Single-residue variants of a nanobody against an HNH domain-containing protein

Target, an HNH domain-containing protein: MVQLPPQPDCCELCLRGVAKLTRHHLIPKRLHRKKRFQKLYERDDMITRTLWVCRPCHNAIHKACSEFELGLNFNTRDKLVELEELRTFVEWLKDKSDGFVPKSSR

Starting nanobody (VHH): QVQLQESGGGLVQAGGSLRLSCAASGSVSSTVYVGWYRQAPGKEREFVAAIATDGSGGYRDSVKGRFTISRDNAKNTVYLQMNSLKPEDTAVYYCAALADIRGLRFFYWGQGTQVTVSS

Predicted structure:
């Protein structure tokens, strides 16, 4: 049976049980109007392709590569975790307490 | 639609171990991660652990080092190995799966399995 989807109780990247999550658009919104992306993806797909993440993970995603590369090459969770800089950060973060926020993400 | 069935709960003495299983059936290919949650009487349901499709797992602080989440993709089954159990681990444990179908997010929940840890 399909249940109504709640907001998750964990970061969907580091999987810590964090209370505050932000929504990451796997295809960043400013790309939705670009002809290349409209050719590759349906509009509803681009609008709804999201991942809920803690602030440190959200910041790390955008630090690891440009919005254009995110939208083109790393637009699913499985693809995101192939980015070495992001994977390294996420694996380090997993060992921290649920409430831990690095200074760079404050 | 995904259906989840938990098993492996029971009564165990403090310090003991249990292994919970969550068997998934139906449209399982869209599953992004599977998690375990627990709810003790009179308390809010709380996150315990989750494992993503790439095998990476995460845990709430109070179970780190004692619980291990794993998955067998061929069987569409996720396991929670619970070691060094404490009376405060007593709860109904629920398996939950997140499916992502073209950006739409669906949570599916099992019926729960009781874990009771006696002192």

The site included a loop near the target's N terminus (Asp9 to Gly17), the segment from Thr48 to Trp52, helical Arg77 and Asp78, and the stretch from Lys94 to Asp98. The nanobody met it with all three complementarity-determining regions (CDRs) and part of its framework. Residues were numbered sequentially along each chain, without an antibody numbering scheme, and every swap was in the binder. All structures and effects on binding were computed predictions, not measurements.

Design 1. The T53S swap in CDR2 improved the modelled interface. Serine kept the hydrogen bond that threonine had made to target Asp78, so the methyl group appeared dispensable, although the contacts did not explain the gain. This design became the current lead.

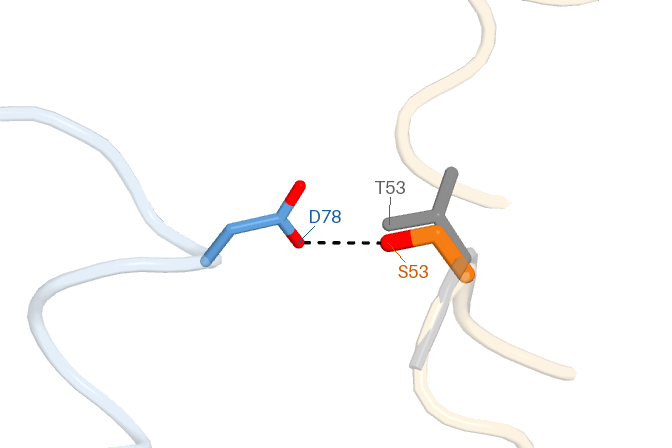
T53S beside target Asp78, with the old side chain in gray, the new one in orange and target residues in blue. Here and below, any dashes link polar atoms that lie close in one sampled model; the description keeps to bonds found in a majority of the models.

Design 2. A50Y, also in CDR2, was predicted to be highly deleterious. Binder Ala50 had only grazed target Leu15, and with tyrosine the complex could not be modelled reliably. There was probably too little room for an aromatic ring against the target loop. Alanine was retained.

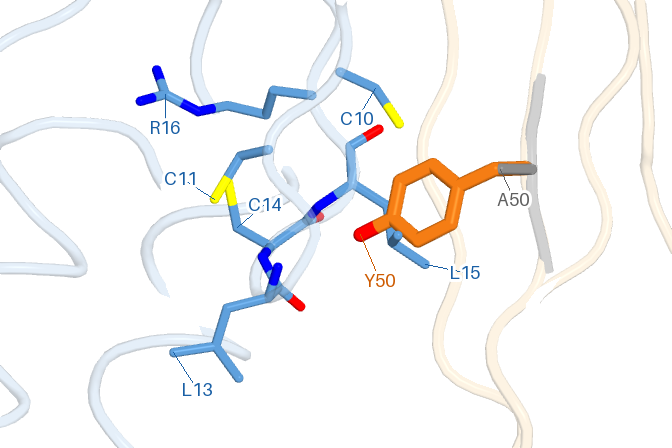
A50Y laid onto the earlier design's pose, near target Cys10, Leu15 and Arg16.

Design 3. Predicted binding was far weaker with Y33K in CDR1. Binder Tyr33 had rested against target Glu12 and hydrogen-bonded to it, whereas the lysine design found no dependable binding position. Lysine could in principle pair with glutamate, but a flexible charged chain apparently could not replace the rigid ring and its hydroxyl. The swap was dropped.

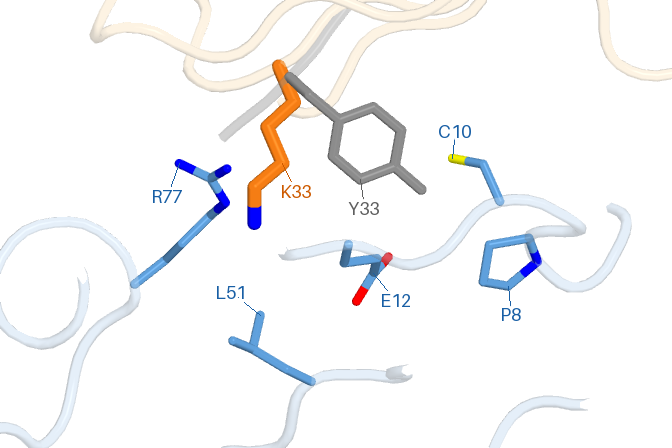
Y33K superimposed on the earlier design's pose, near target Pro8, Cys10 and Glu12.

Design 4. With Y33G, the modelled interface deteriorated sharply, and the current lead stood. Glycine removed the side chain that had engaged target Glu12, and no trustworthy complex emerged. The lost packing and hydrogen bond were likely causes, perhaps together with a looser CDR1 backbone.

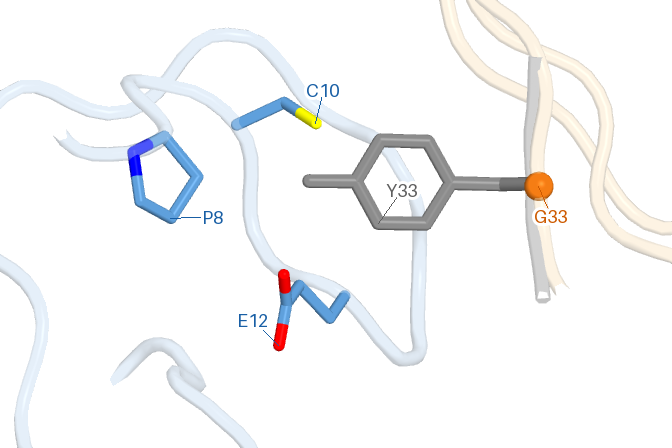
Y33G laid onto the earlier design's pose, with target Pro8, Cys10 and Glu12.

Design 5. The CDR2 swap D54Q was predicted to be beneficial. Binder Asp54 had formed a salt bridge with target Arg77, while glutamine made only light contact with Arg77 and Val81. Elsewhere, binder Ser56 gained backbone and side-chain hydrogen bonds to target Glu91, and binder Ala50 settled against target Leu15. Giving up the ion pair may have let the loop seat better as a whole. This design, carrying T53S and D54Q, became the current lead.

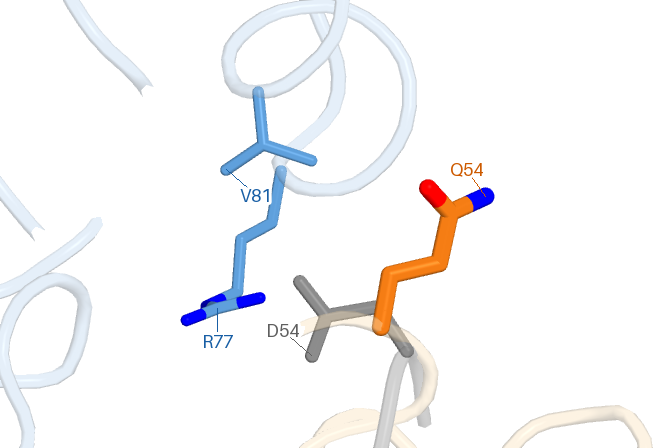
D54Q beside target Arg77 and Val81.

Design 6. Y33R made predicted binding much weaker and was discarded. In the current lead, binder Tyr33 lay against target Cys10 and Glu12 and hydrogen-bonded to the latter; with arginine, the nanobody's placement became uncertain. Together with the lysine result, this suggested that the shape of tyrosine mattered more than a charge complementary to the glutamate.

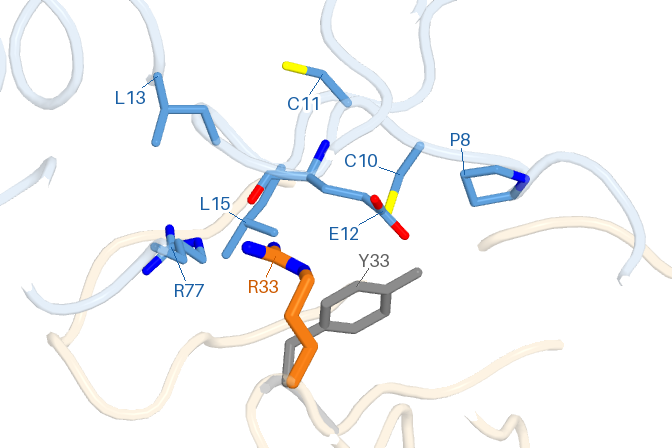
Y33R overlaid on the earlier design's pose, near target Cys10, Glu12 and Arg77.

Design 7. The modelled interface deteriorated severely with I51F in CDR2. Binder Ile51 had made only marginal contact with target Leu15, yet the phenylalanine design gave no reliable complex. So slight a contact did not explain the loss; the ring may have disturbed the nanobody's own packing beneath CDR2. Isoleucine stayed.

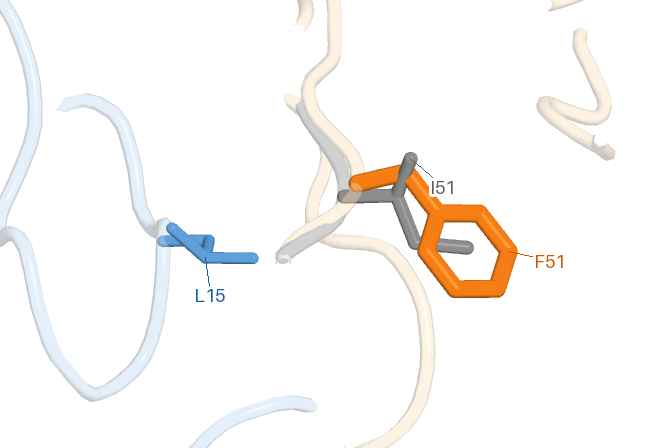
I51F near target Leu15.

Design 8. G55A in CDR2 was predicted to be harmful and was not kept. Binder Gly55 had brushed target Glu91 and Lys94, but alanine held no persistent contact. Neighbouring binder Ser56 gained a hydrogen bond to target Lys94 and lost its backbone bond to Glu91. Glycine may have allowed a turn conformation less accessible to alanine.

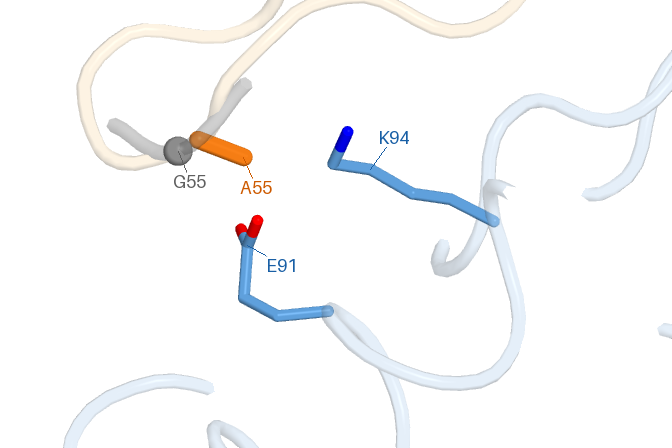
G55A with target Glu91 and Lys94.

Design 9. Predicted binding was stronger with D100F in CDR3. Aspartate had made no lasting contact, whereas phenylalanine packed against target Arg49 and Leu51. Binder Phe47 also gained packing with target Leu15 and Arg16, as did binder Leu104 with target Asp44, although a salt bridge between binder Lys64 and target Asp98 was lost. The ring probably suited the nonpolar surface offered by leucine and the aliphatic part of arginine. D100F joined T53S and D54Q in the current lead.

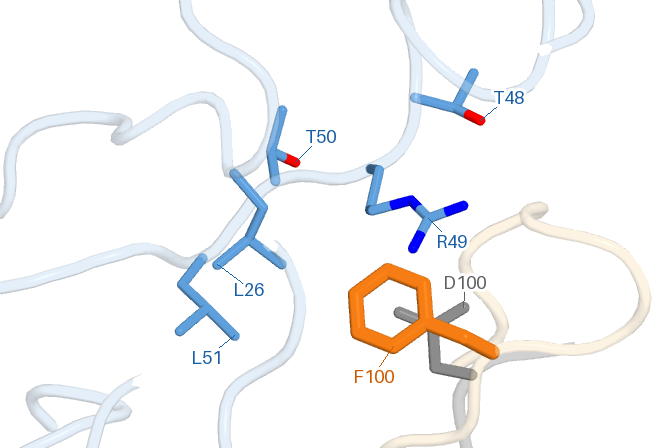
D100F among target Leu26, Arg49 and Leu51.

Design 10. F100R was predicted to be very harmful. Arginine still lay against target Arg49 and added a hydrogen bond to the Thr50 backbone, but no longer covered Leu51. The packing that binder Phe47 and Leu104 had just gained disappeared, while binder Phe107 picked up target Pro6. The new bond apparently could not offset lost nonpolar contact and a positive charge beside target Arg49. Phenylalanine was retained.

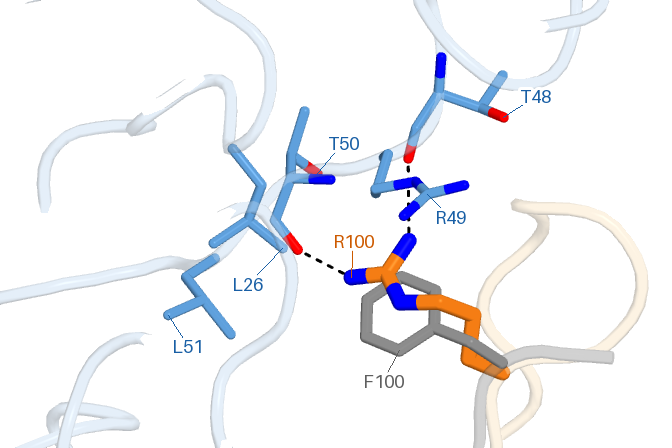
F100R beside target Arg49, Thr50 and Leu51.

Design 11. The CDR3 swap L104V was predicted to be neutral. Leucine had packed against target Asp44 and Thr48, and the shorter valine only just reached Thr48. That packing therefore seemed to contribute little. The current lead was unchanged.

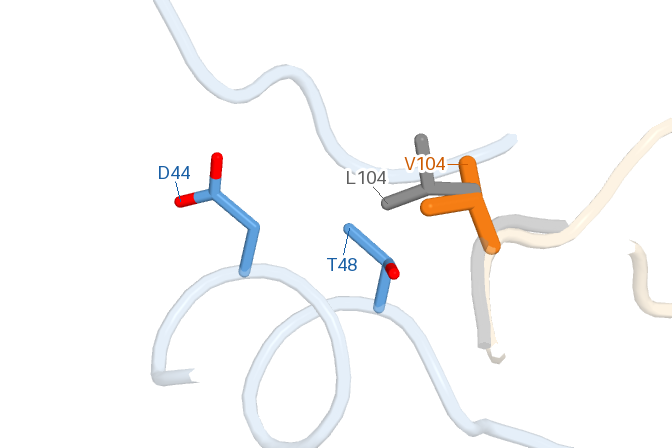
L104V with target Asp44 and Thr48.

Design 12. L104Y left predicted binding about the same and was not adopted. Tyrosine kept leucine's packing with target Asp44 but not with Thr48. Tolerance of so large a ring suggested open space around this position.

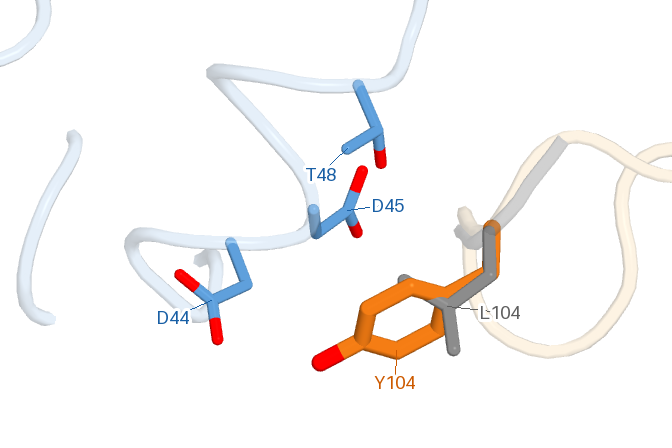
L104Y near target Asp44, Asp45 and Thr48.

Design 13. With R105V in CDR3, the modelled interface deteriorated drastically. Binder Arg105 had formed a salt bridge with target Glu12 and a hydrogen bond to the target Thr50 backbone. Short, nonpolar valine could supply neither, and the design had no convincing bound arrangement. Arginine, which was kept, probably anchored CDR3 by linking these separate parts of the site.

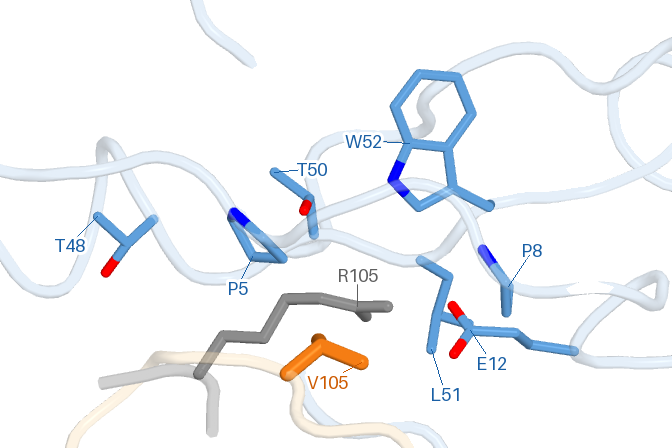
R105V among target Glu12, Thr50 and Trp52.

Design 14. L104Q was predicted to be harmless, though it offered no gain. Glutamine only skimmed target Asp44 and Thr48, where leucine had packed closely. The position thus did not appear to need a hydrophobic side chain. Leucine remained in the current lead.

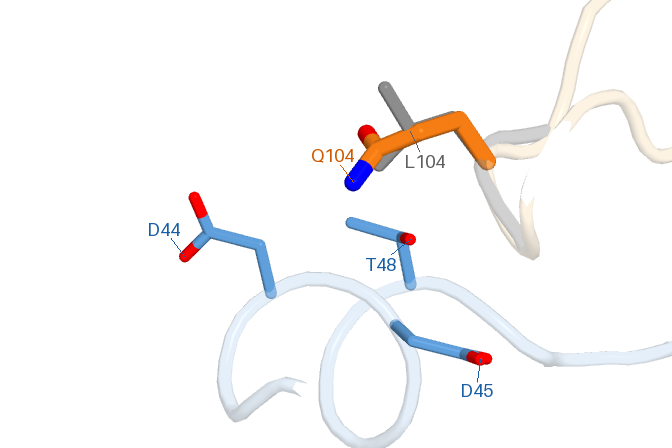
L104Q beside target Asp44, Asp45 and Thr48.

Design 15. Predicted binding was far weaker with A50I, which was set aside. Isoleucine pressed against target Leu15, which alanine touched only lightly, and the binder Gly57 backbone gained a hydrogen bond to target Lys94. However, binder Tyr33 lost its packing with target Cys10, and binder Phe47 lost its packing with target Leu15 and Arg16. As with A50Y, the added bulk probably held neighbouring residues off the target loop.

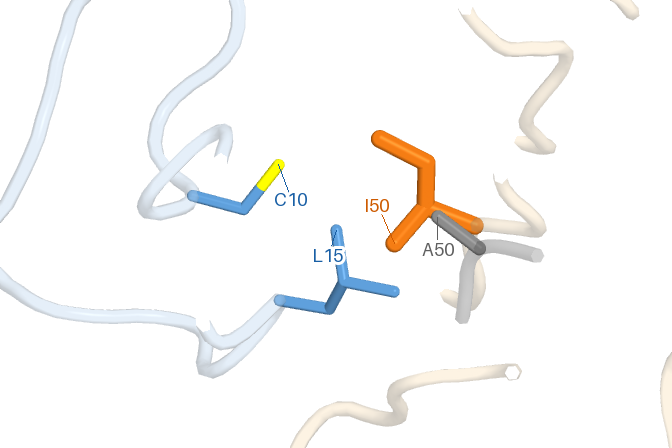
A50I with target Cys10 and Leu15.

Design 16. The Q54Y swap was predicted to be deleterious. Glutamine, which rested on target Val81 in the current lead, gave way to a tyrosine that instead packed against and hydrogen-bonded to target Arg87. Reaching this new partner with a bulky ring may have suited CDR2 less well. Glutamine was carried forward.

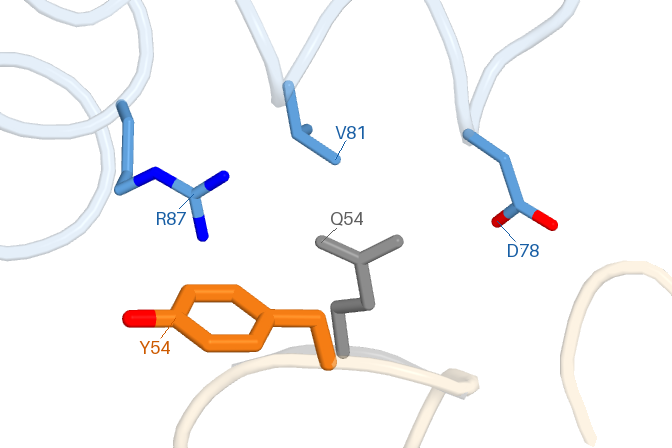
Q54Y near target Asp78, Val81 and Arg87.

Design 17. S53T, which restored the starting residue, left the modelled interface essentially unchanged. Both side chains hydrogen-bonded to target Asp78. Serine stayed, but its advantage in design 1 did not recur, so that preference was either dependent on the surrounding sequence or not robust.

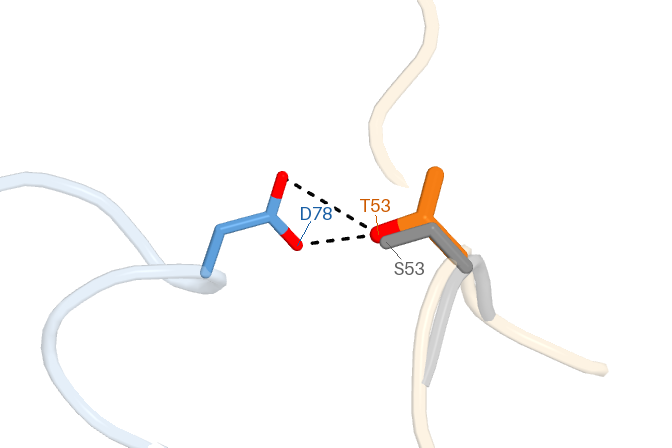
S53T beside target Asp78.

Design 18. F106Y in CDR3 was predicted to be neutral. Neither ring kept up any contact with the target, so the added hydroxyl presumably had no partner there. The current lead stood.

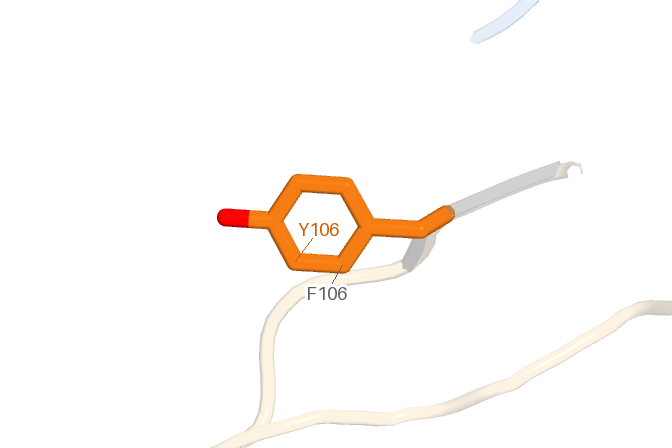
F106Y, with no target residue close enough to be drawn.

Design 19. Predicted binding hardly changed with G103K in CDR3. Lysine preserved glycine's backbone hydrogen bond to target Thr48 and added packing against Asp45. It also brought a positive charge near target Arg49, and binder Phe100 lost its packing with target Leu51. These effects may have cancelled, and the swap was not adopted.

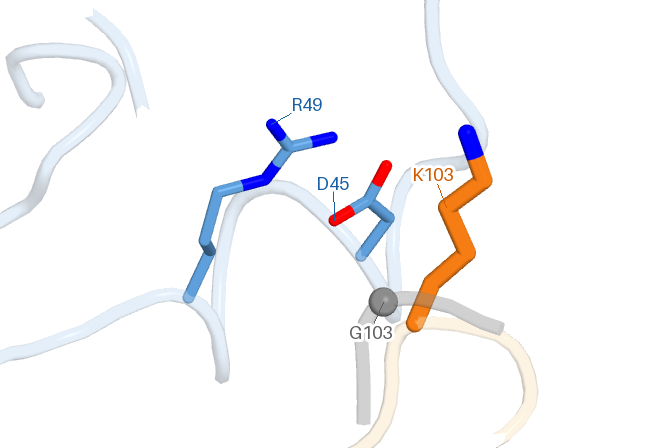
G103K with target Asp45 and Arg49.

The best design overall was design 9, which carried T53S, D54Q and D100F. Its interface was modelled with confidence, and its predicted binding was far stronger than that of the starting nanobody.

Final sequence: QVQLQESGGGLVQAGGSLRLSCAASGSVSSTVYVGWYRQAPGKEREFVAAIASQGSGGYRDSVKGRFTISRDNAKNTVYLQMNSLKPEDTAVYYCAALAFIRGLRFFYWGQGTQVTVSS

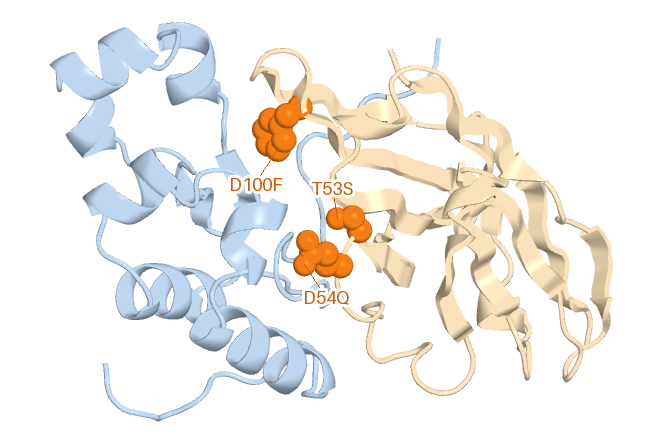
The whole final complex, with the target in pale blue, the binder in pale orange and the side chains that differ from the start as orange spheres.

The predictions favored a binder that engaged target Glu12 with both Tyr33 and Arg105, and covered target Arg49 and Leu51 with phenylalanine at position 100. In CDR2, they favored a small hydroxyl side chain at 53 for target Asp78, glutamine over aspartate or tyrosine at 54 beside target Val81, and glycine at 55, with binder Ser56 bonding to target Glu91 and Lys94. Framework Phe47 lay across the target's N-terminal loop, and framework Asp61 and Lys64 met target Lys96 to Asp98, although neither these binder residues nor Ser56 were varied. Binder position 104 accepted varied side chains, and 103 and 106 each tolerated the swap tried. The predictions argued most strongly against bulk at binder position 50, phenylalanine at 51, arginine at 100, and the loss of Tyr33 or Arg105.